Side-chain substitutions in a minibinder against an XRE-family transcriptional regulator

The target was an Actinomycetes transcriptional regulator containing an XRE-family helix-turn-helix domain.

Target sequence: MAGERSLADRLNHLFARYTARSGQEYSNEHVAAAIADTGVTISQSYIWQLRKGKKDNPTFKHLQALAGFFGVPVSYFFDDEVTDRVDQQLETLRDQRSRLDEIASRSEAQLMAMRAGELSPDRRRLVMELLDVVYRQEQAERREGR

Starting binder sequence: SDGGYTPEELEQLKQLLLFLFDLAEQRVERLANNTKTKELKSIYQELKRVIQKLKKQLEKEPTTLKTIELFAFMAKVVMKARFPGFFD

Structure prediction before any mutation:
């Protein structure tokens, strides 16, 4: 709709949509820590200032980091068409989260189908490739997150 | 059969899974670009490529409950790695 959308408005909308399973928003401290793990420094107090509209001109690097945490394109923060499309997808995802979680929780049945050879060779390779790379990523992060 | 899902509902779930893979891909790309260790950077680049393969395969697949279940499982694996607690 009309009405200007500030950086603060868009950022707060992302916080509202990316809630933990408990229904609580991620804290500014959590987001700052997660961004720091990617090598970009942004303080929780600066995130607070952005969310309150007290600061409205972050560096592009900080915008990229915030977009990356939420998994949205950086253009989300300034392109209304992108904002609207992403917000609609997030709303639909929130509405369907429990259904997706229920469907995904049938994972044991999918693993049994894979072990019984019911998956095509291509699908089986893709599942195994994913599991392998995620495992290696977790081990490497553990070594470096020290 | 399809467990009571209409074709329209299955297609919506497929689009949501593609969206989840997009979210994960963008975060992994960011990690790869900002990680200083060559080993971890290479692993993130590999994970990004695997996510891209998942998206391409899902786009090719007929939209059936079996397909949605398999890719939902893989999305859960990817999302737990990048967004802990998202599927809790």
């Amino acid at each position: 709709m009309a009405g200007e959308r500030s950086l603060a408005d868009r950022l707060n909308h992302l916080f509202a949509r990316y809630t933990a399973r408990s229904g609580q928003e991620y804290s500014n401290e959590h987001v700052a820590a997660a961004i720091a793990d990617t090598g970009v420094t942004i303080s929780q107090s600066y995130i607070w200032q952005l969310r309150k509209g007290k600061k409205d001109n972050p560096t592009f690097k900080h915008l990229q980091a915030l977009a990356g945490f939420f998994g949205v394109p950086v253009s989300y923060f300034f392109d209304d068409e992108v904002t609207d499309r992403v917000d609609q997808q997030l709303e639909t995802l929130r509405d369907q989260r429990s259904r997706l979680d229920e469907i995904a929780s049938r994972s044991e049945a999918q693993l049994m189908a894979m072990r019984a050879g019911e998956l095509s060779p291509d699908r089986r390779r893709l599942v195994m490739e994913l599991l392998d790379v995620v495992y290696r990523q977790e081990q490497a992060e553990r070594r470096e997150g020290r | 059969s399809d467990g009571g899902y209409t074709p329209e509902e299955l297609e919506q779930l497929k689009q949501l899974l593609l969206f989840l893979f997009d979210l994960a891909e963008q975060r992994v790309e960011r990690l790869a670009n900002n990680t200083k260790t060559k080993e971890l950077k290479s692993i993130y680049q590999e994970l990004k490529r695997v996510i891209q393969k998942l998206k391409k395969q899902l786009e090719k697949e007929p939209t059936t409950l079996k397909t949605i279940e398999l890719f939902a499982f893989m999305a859960k694996v990817v999302m737990k790695a990048r967004f802990p607690g998202f599927f809790d």

All structures and binding outcomes here were predicted by computer, not measured.

1. The first round tested E61D, shortening an acidic loop residue of the binder that formed a salt bridge with the target's Arg123. The predicted verdict on E61D was a neutral change. Asp61 made the same salt bridge, which suggested that either side-chain length could bring a negative charge within reach of the arginine. The starting design remained the reference.

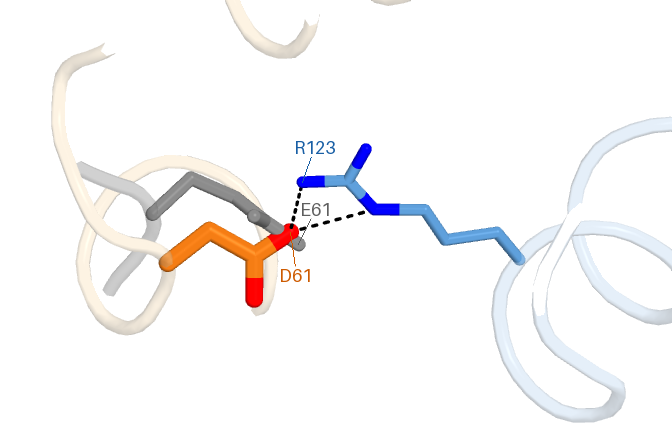
E61D beside target Arg123, with the old side chain in gray, the new one in orange and the target in blue. Each close-up shows one of several predicted models, with close polar atoms joined by dashes; a bond that most other predictions lack is treated as absent in the text.

2. In the binder's first helix, L20M replaced a leucine resting against target Leu93 with a more flexible, unbranched methionine. The change seemed to help predicted binding a great deal. Met20 still touched Leu93, while elsewhere the binder's Ala81, Phe83 and Pro84 gained contacts with target Val134, Phe70 and Arg21, respectively. The benefit may therefore have come from how the binder's far end settled against the target. This variant became the reference.

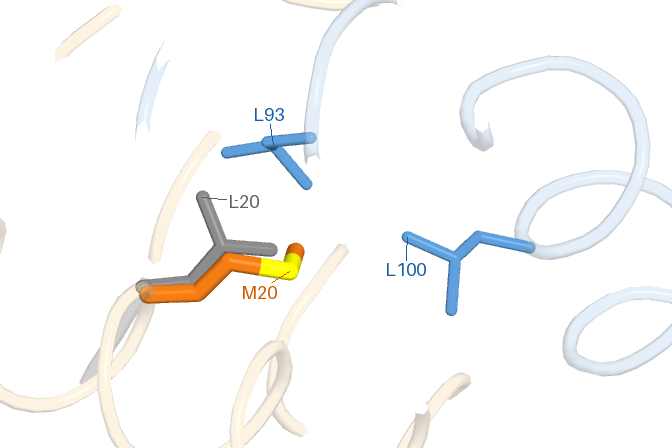
L20M with target residues Leu93 and Leu100.

3. Q26N shortened a first-helix glutamine that lay against target Gly71, keeping its amide group. Applied to this binder, it yielded a tighter predicted interaction. Asn26 kept the contact and added a hydrogen bond to the backbone of Gly71, probably because the shorter side chain placed the amide better. Nearby, binder Leu23 picked up target Leu90. The substitution was carried forward alongside L20M.

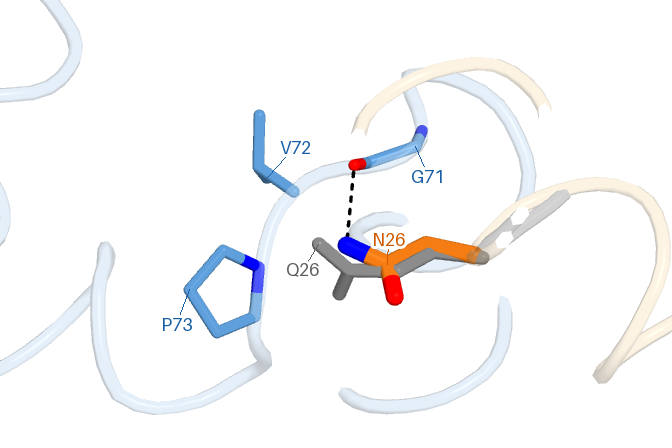
Q26N with target residues Gly71, Val72 and Pro73.

4. Q12S put a small serine in place of another first-helix glutamine, which had no consistent target contact in the reference. The variant was predicted to bind about equally well. Ser12 found no lasting partner either, so exchanging these polar side chains apparently mattered little to the interface. The reference kept Gln12.

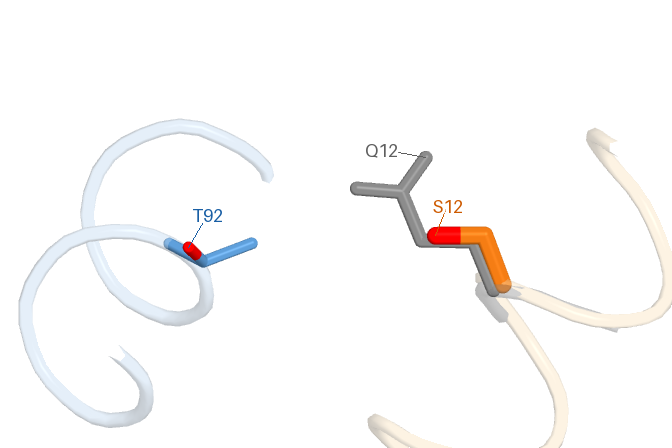
Q12S with target residue Thr92.

5. F83G removed an aromatic side chain from the binder's C-terminal loop, where it had nestled against target Tyr18 and Phe70. In sum, the prediction was a large setback. Gly83 held neither partner, and binder Leu23 also lost its contact with target Leu90. The ring had probably anchored the loop on this aromatic patch, and glycine's flexibility may have added to the cost. Phe83 stayed.

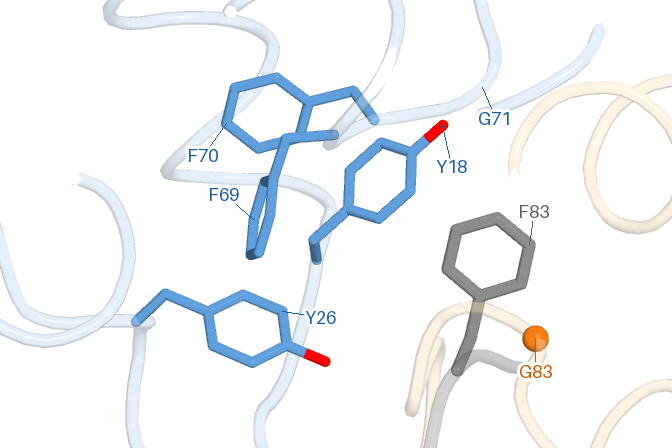
F83G with target residues Tyr18, Tyr26, Phe69, Phe70 and Gly71.

6. This round combined N26Q and T37N. The binder's Asn26 had hydrogen-bonded to the backbone of target Gly71, and Thr37, in the loop after the first helix, to target Glu144. Together the changes seemed to hurt modelled binding. Asn37 preserved the bond to Glu144, whereas Gln26 touched Gly71 without bonding to it. Given round 3, the return to glutamine was the likely cause, although T37N was not tested alone. Neither was kept.

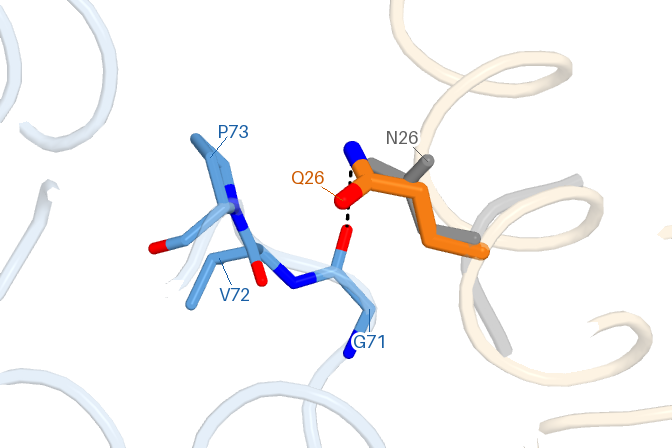
N26Q with target residues Gly71, Val72 and Pro73.

7. V50M lengthened a valine in the binder's second helix that sat against target Glu129 and Leu130. It yielded a binder computed to be on a par with the reference. Met50 kept both partners and also reached target Leu126 and Val133. Other binder residues already touched those two, which may be why the extra reach brought no clear gain. Val50 was retained.

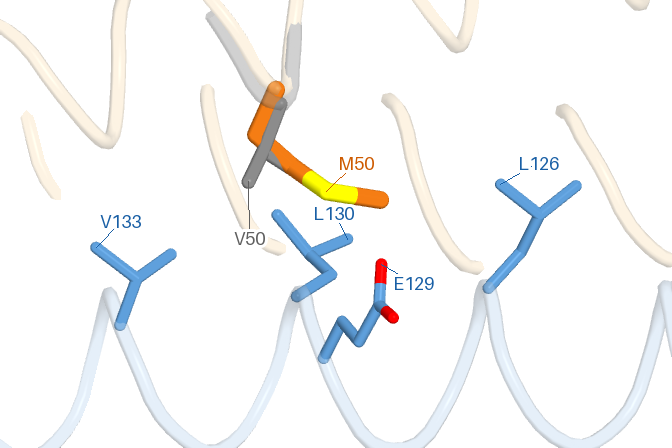
V50M with target residues Leu126, Glu129, Leu130 and Val133.

8. R30M removed the positive charge from a first-helix position where arginine leaned on target Gln64 and Gly68. The variant was expected to bind about as well as the reference. Met30 stayed on Gly68 and traded Gln64 for target Ala65. The arginine had made no salt bridge to the target, so a long neutral chain could plausibly do the same job. The reference was unchanged.

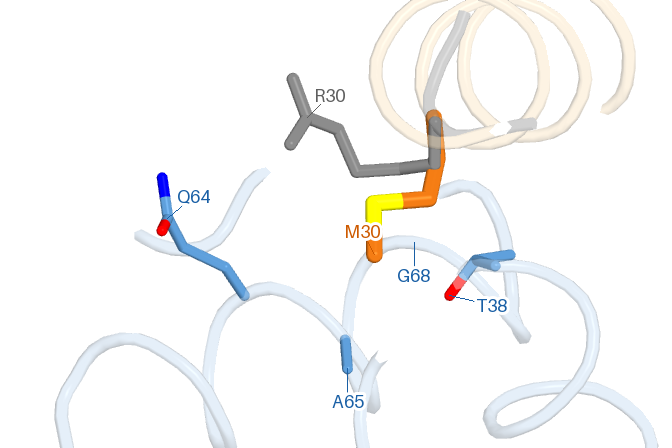
R30M with target residues Thr38, Gln64, Ala65 and Gly68.

9. L54V trimmed a second-helix leucine that touched target Leu126 and Leu130. The computed result amounted to a neutral change. Val54 reached only Leu126, while contacts shifted elsewhere: binder Leu70 gained target Val127, for example, and binder Val77 lost target Leu130. Gains and losses across this hydrophobic surface may have balanced out. Leu54 remained in place.

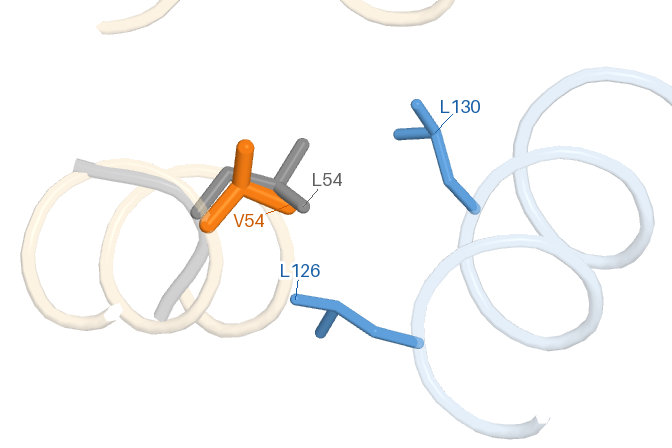
L54V with target residues Leu126 and Leu130.

10. F19S swapped a first-helix phenylalanine for serine. The ring had lain across target Gln89, Leu90 and Leu93. This change seemed to hurt predicted binding severely. Ser19 only grazed Leu93, and the hydrogen bond from binder Asn26 to target Gly71 disappeared too. A small polar group presumably could not cover the two leucines, and losing the ring may have disturbed the seating of the helix. The substitution was dropped.

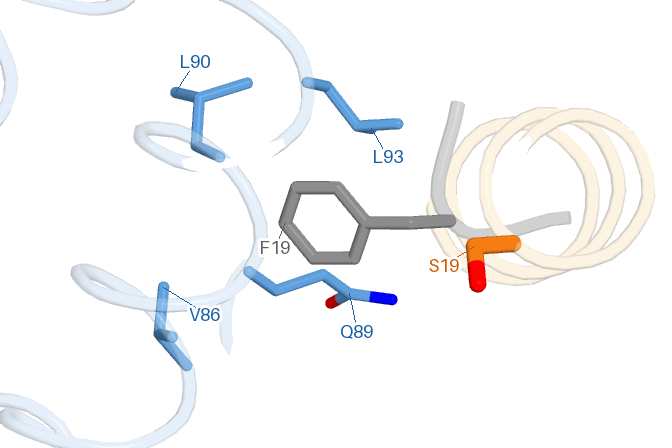
F19S with target residues Val86, Gln89, Leu90 and Leu93.

11. R30S placed a short polar residue where the binder's arginine met target Gln64 and Gly68. In the prediction, it produced a binder roughly equivalent to the reference. Ser30 touched only Gly68, suggesting that arginine's charge and its reach to Gln64 had offered little net benefit. The serine was not carried forward.

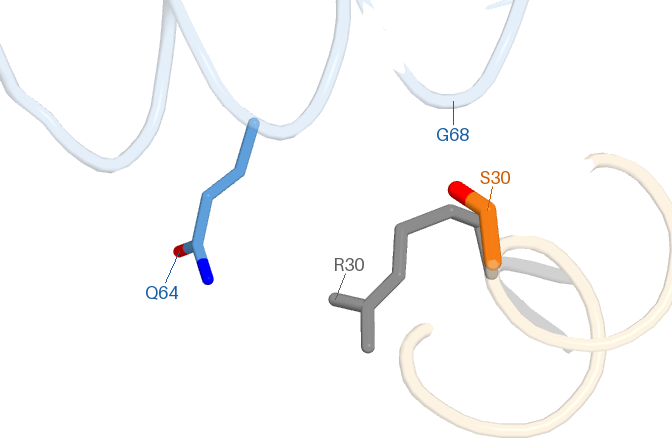
R30S with target residues Gln64 and Gly68.

12. R30Y and R82N were made together. Binder Arg30 had contacted target Gln64 and Gly68, while Arg82, in the third helix, had a hydrogen bond to target Gln137 and a salt bridge to target Glu141. The double variant was predicted to bind better. Tyr30 kept the old partners, added target Ala65 and Thr38, and hydrogen-bonded to the latter. Asn82 retained the bond to Gln137 but gave up the salt bridge. Tyrosine's broad ring and hydroxyl offered a plausible explanation, but neither substitution was tested alone, so the credit belonged to the pair. Both entered the reference.

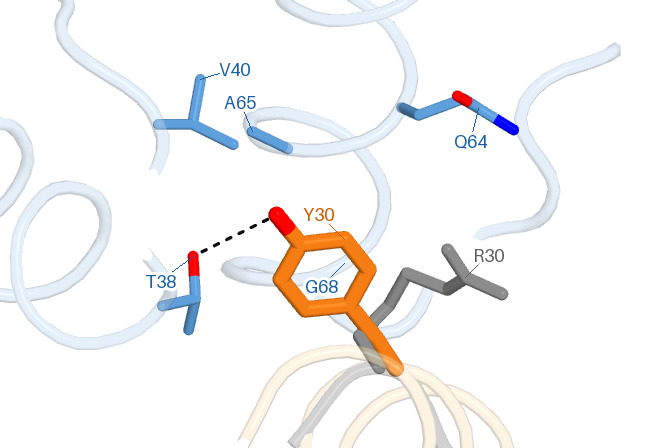
R30Y with target residues Thr38, Val40, Gln64, Ala65 and Gly68.

13. P62K replaced a proline with lysine in the loop between the binder's second and third helices, where it had no stable target partner. The prediction for P62K came out neutral. Lys62 did not engage the target either, so the added charge and backbone freedom probably lay too far from the interface to matter. The reference kept Pro62.

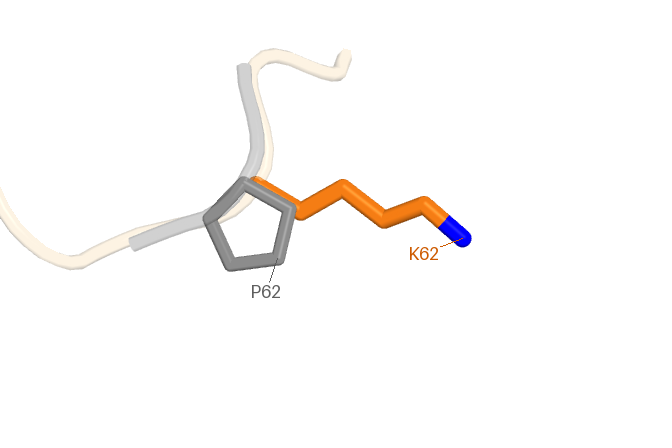
P62K, with no target residue near enough to be drawn.

14. F86Y added a hydroxyl to a ring in the binder's C-terminal loop. Phe86 had touched target Tyr18, Leu93 and Arg97, with a backbone hydrogen bond to that arginine. The change seemed to do little to predicted binding. Tyr86 reproduced all these interactions, implying that the shared ring and backbone did the work. It was not adopted.

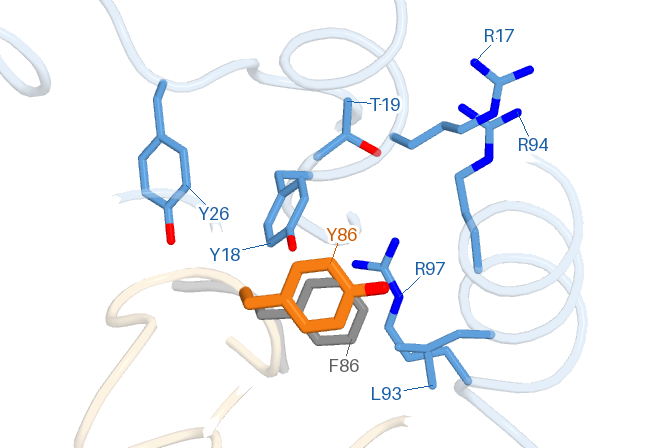
F86Y with target residues including Tyr18, Leu93 and Arg97.

15. G85A added a methyl group in the same loop, at a glycine that only brushed target Ala20. It gave a binder with about the same predicted affinity as the reference. Ala85 settled against target Tyr26, but the backbone of binder Pro84 lost its hydrogen bond to that tyrosine. One interaction may simply have offset the other. Gly85 was kept.

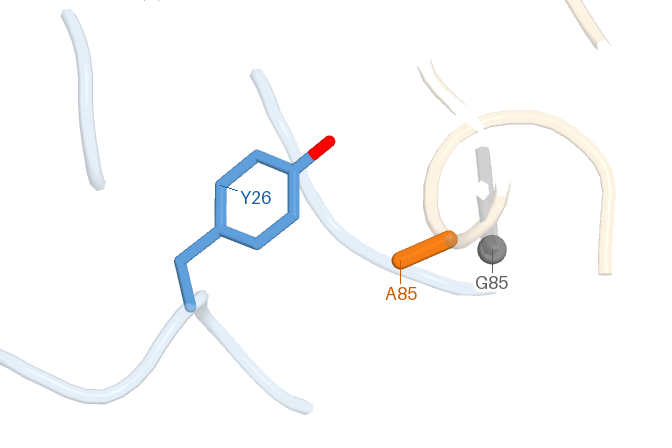
G85A with target residue Tyr26.

16. R27N exchanged a first-helix arginine, which rested on target Phe69, for asparagine. The variant bound about equally well in the model. Asn27 formed hydrogen bonds to the backbone of target Gly68 and Phe69, which perhaps only repaid the lost packing and the cost of taking polar groups out of water. Arg27 stayed.

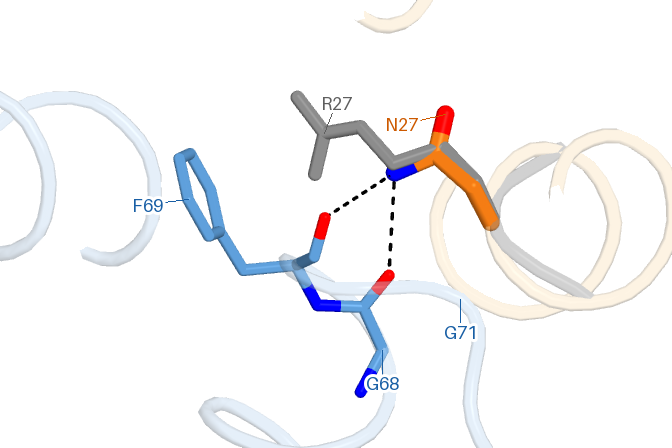
R27N with target residues Gly68, Phe69 and Gly71.

The best design overall came from round 12 and carried L20M, Q26N, R30Y and R82N. It was predicted to bind far better than the start, and its interface was modelled with confidence.

Final binder sequence: SDGGYTPEELEQLKQLLLFMFDLAENRVEYLANNTKTKELKSIYQELKRVIQKLKKQLEKEPTTLKTIELFAFMAKVVMKANFPGFFD

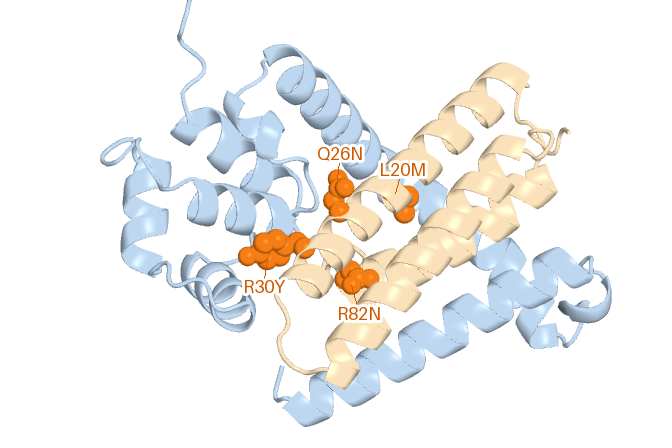
The final complex, with the target in pale blue, the binder in pale orange and the side chains that differ from the start as orange spheres.

Against this target, the predictions favored large hydrophobic rings at two binder positions: Phe19 over target Leu90 and Leu93, and Phe83 against target Tyr18 and Phe70. They preferred methionine to leucine at binder position 20, beside target Leu93, and asparagine to glutamine at 26, where the shorter amide bonded to the backbone of target Gly71. The binder's Tyr30 and Asn82 were favored as a pair.

In the final model, nonpolar residues of the binder's second and third helices covered the target surface around Leu126, Leu130 and Val133. Salt bridges flanked that patch, including binder Lys53 to target Glu129 and binder Glu61 to target Arg123, though their importance was not tested by removing them. The substitutions tried at binder positions 12, 27, 50, 54, 61, 62, 85 and 86 were tolerated without clear gain, even where they added contacts. Above all, the predictions argued against replacing Phe19 or Phe83 with a small residue, and favored keeping those anchors while tuning the length and shape of nearby side chains.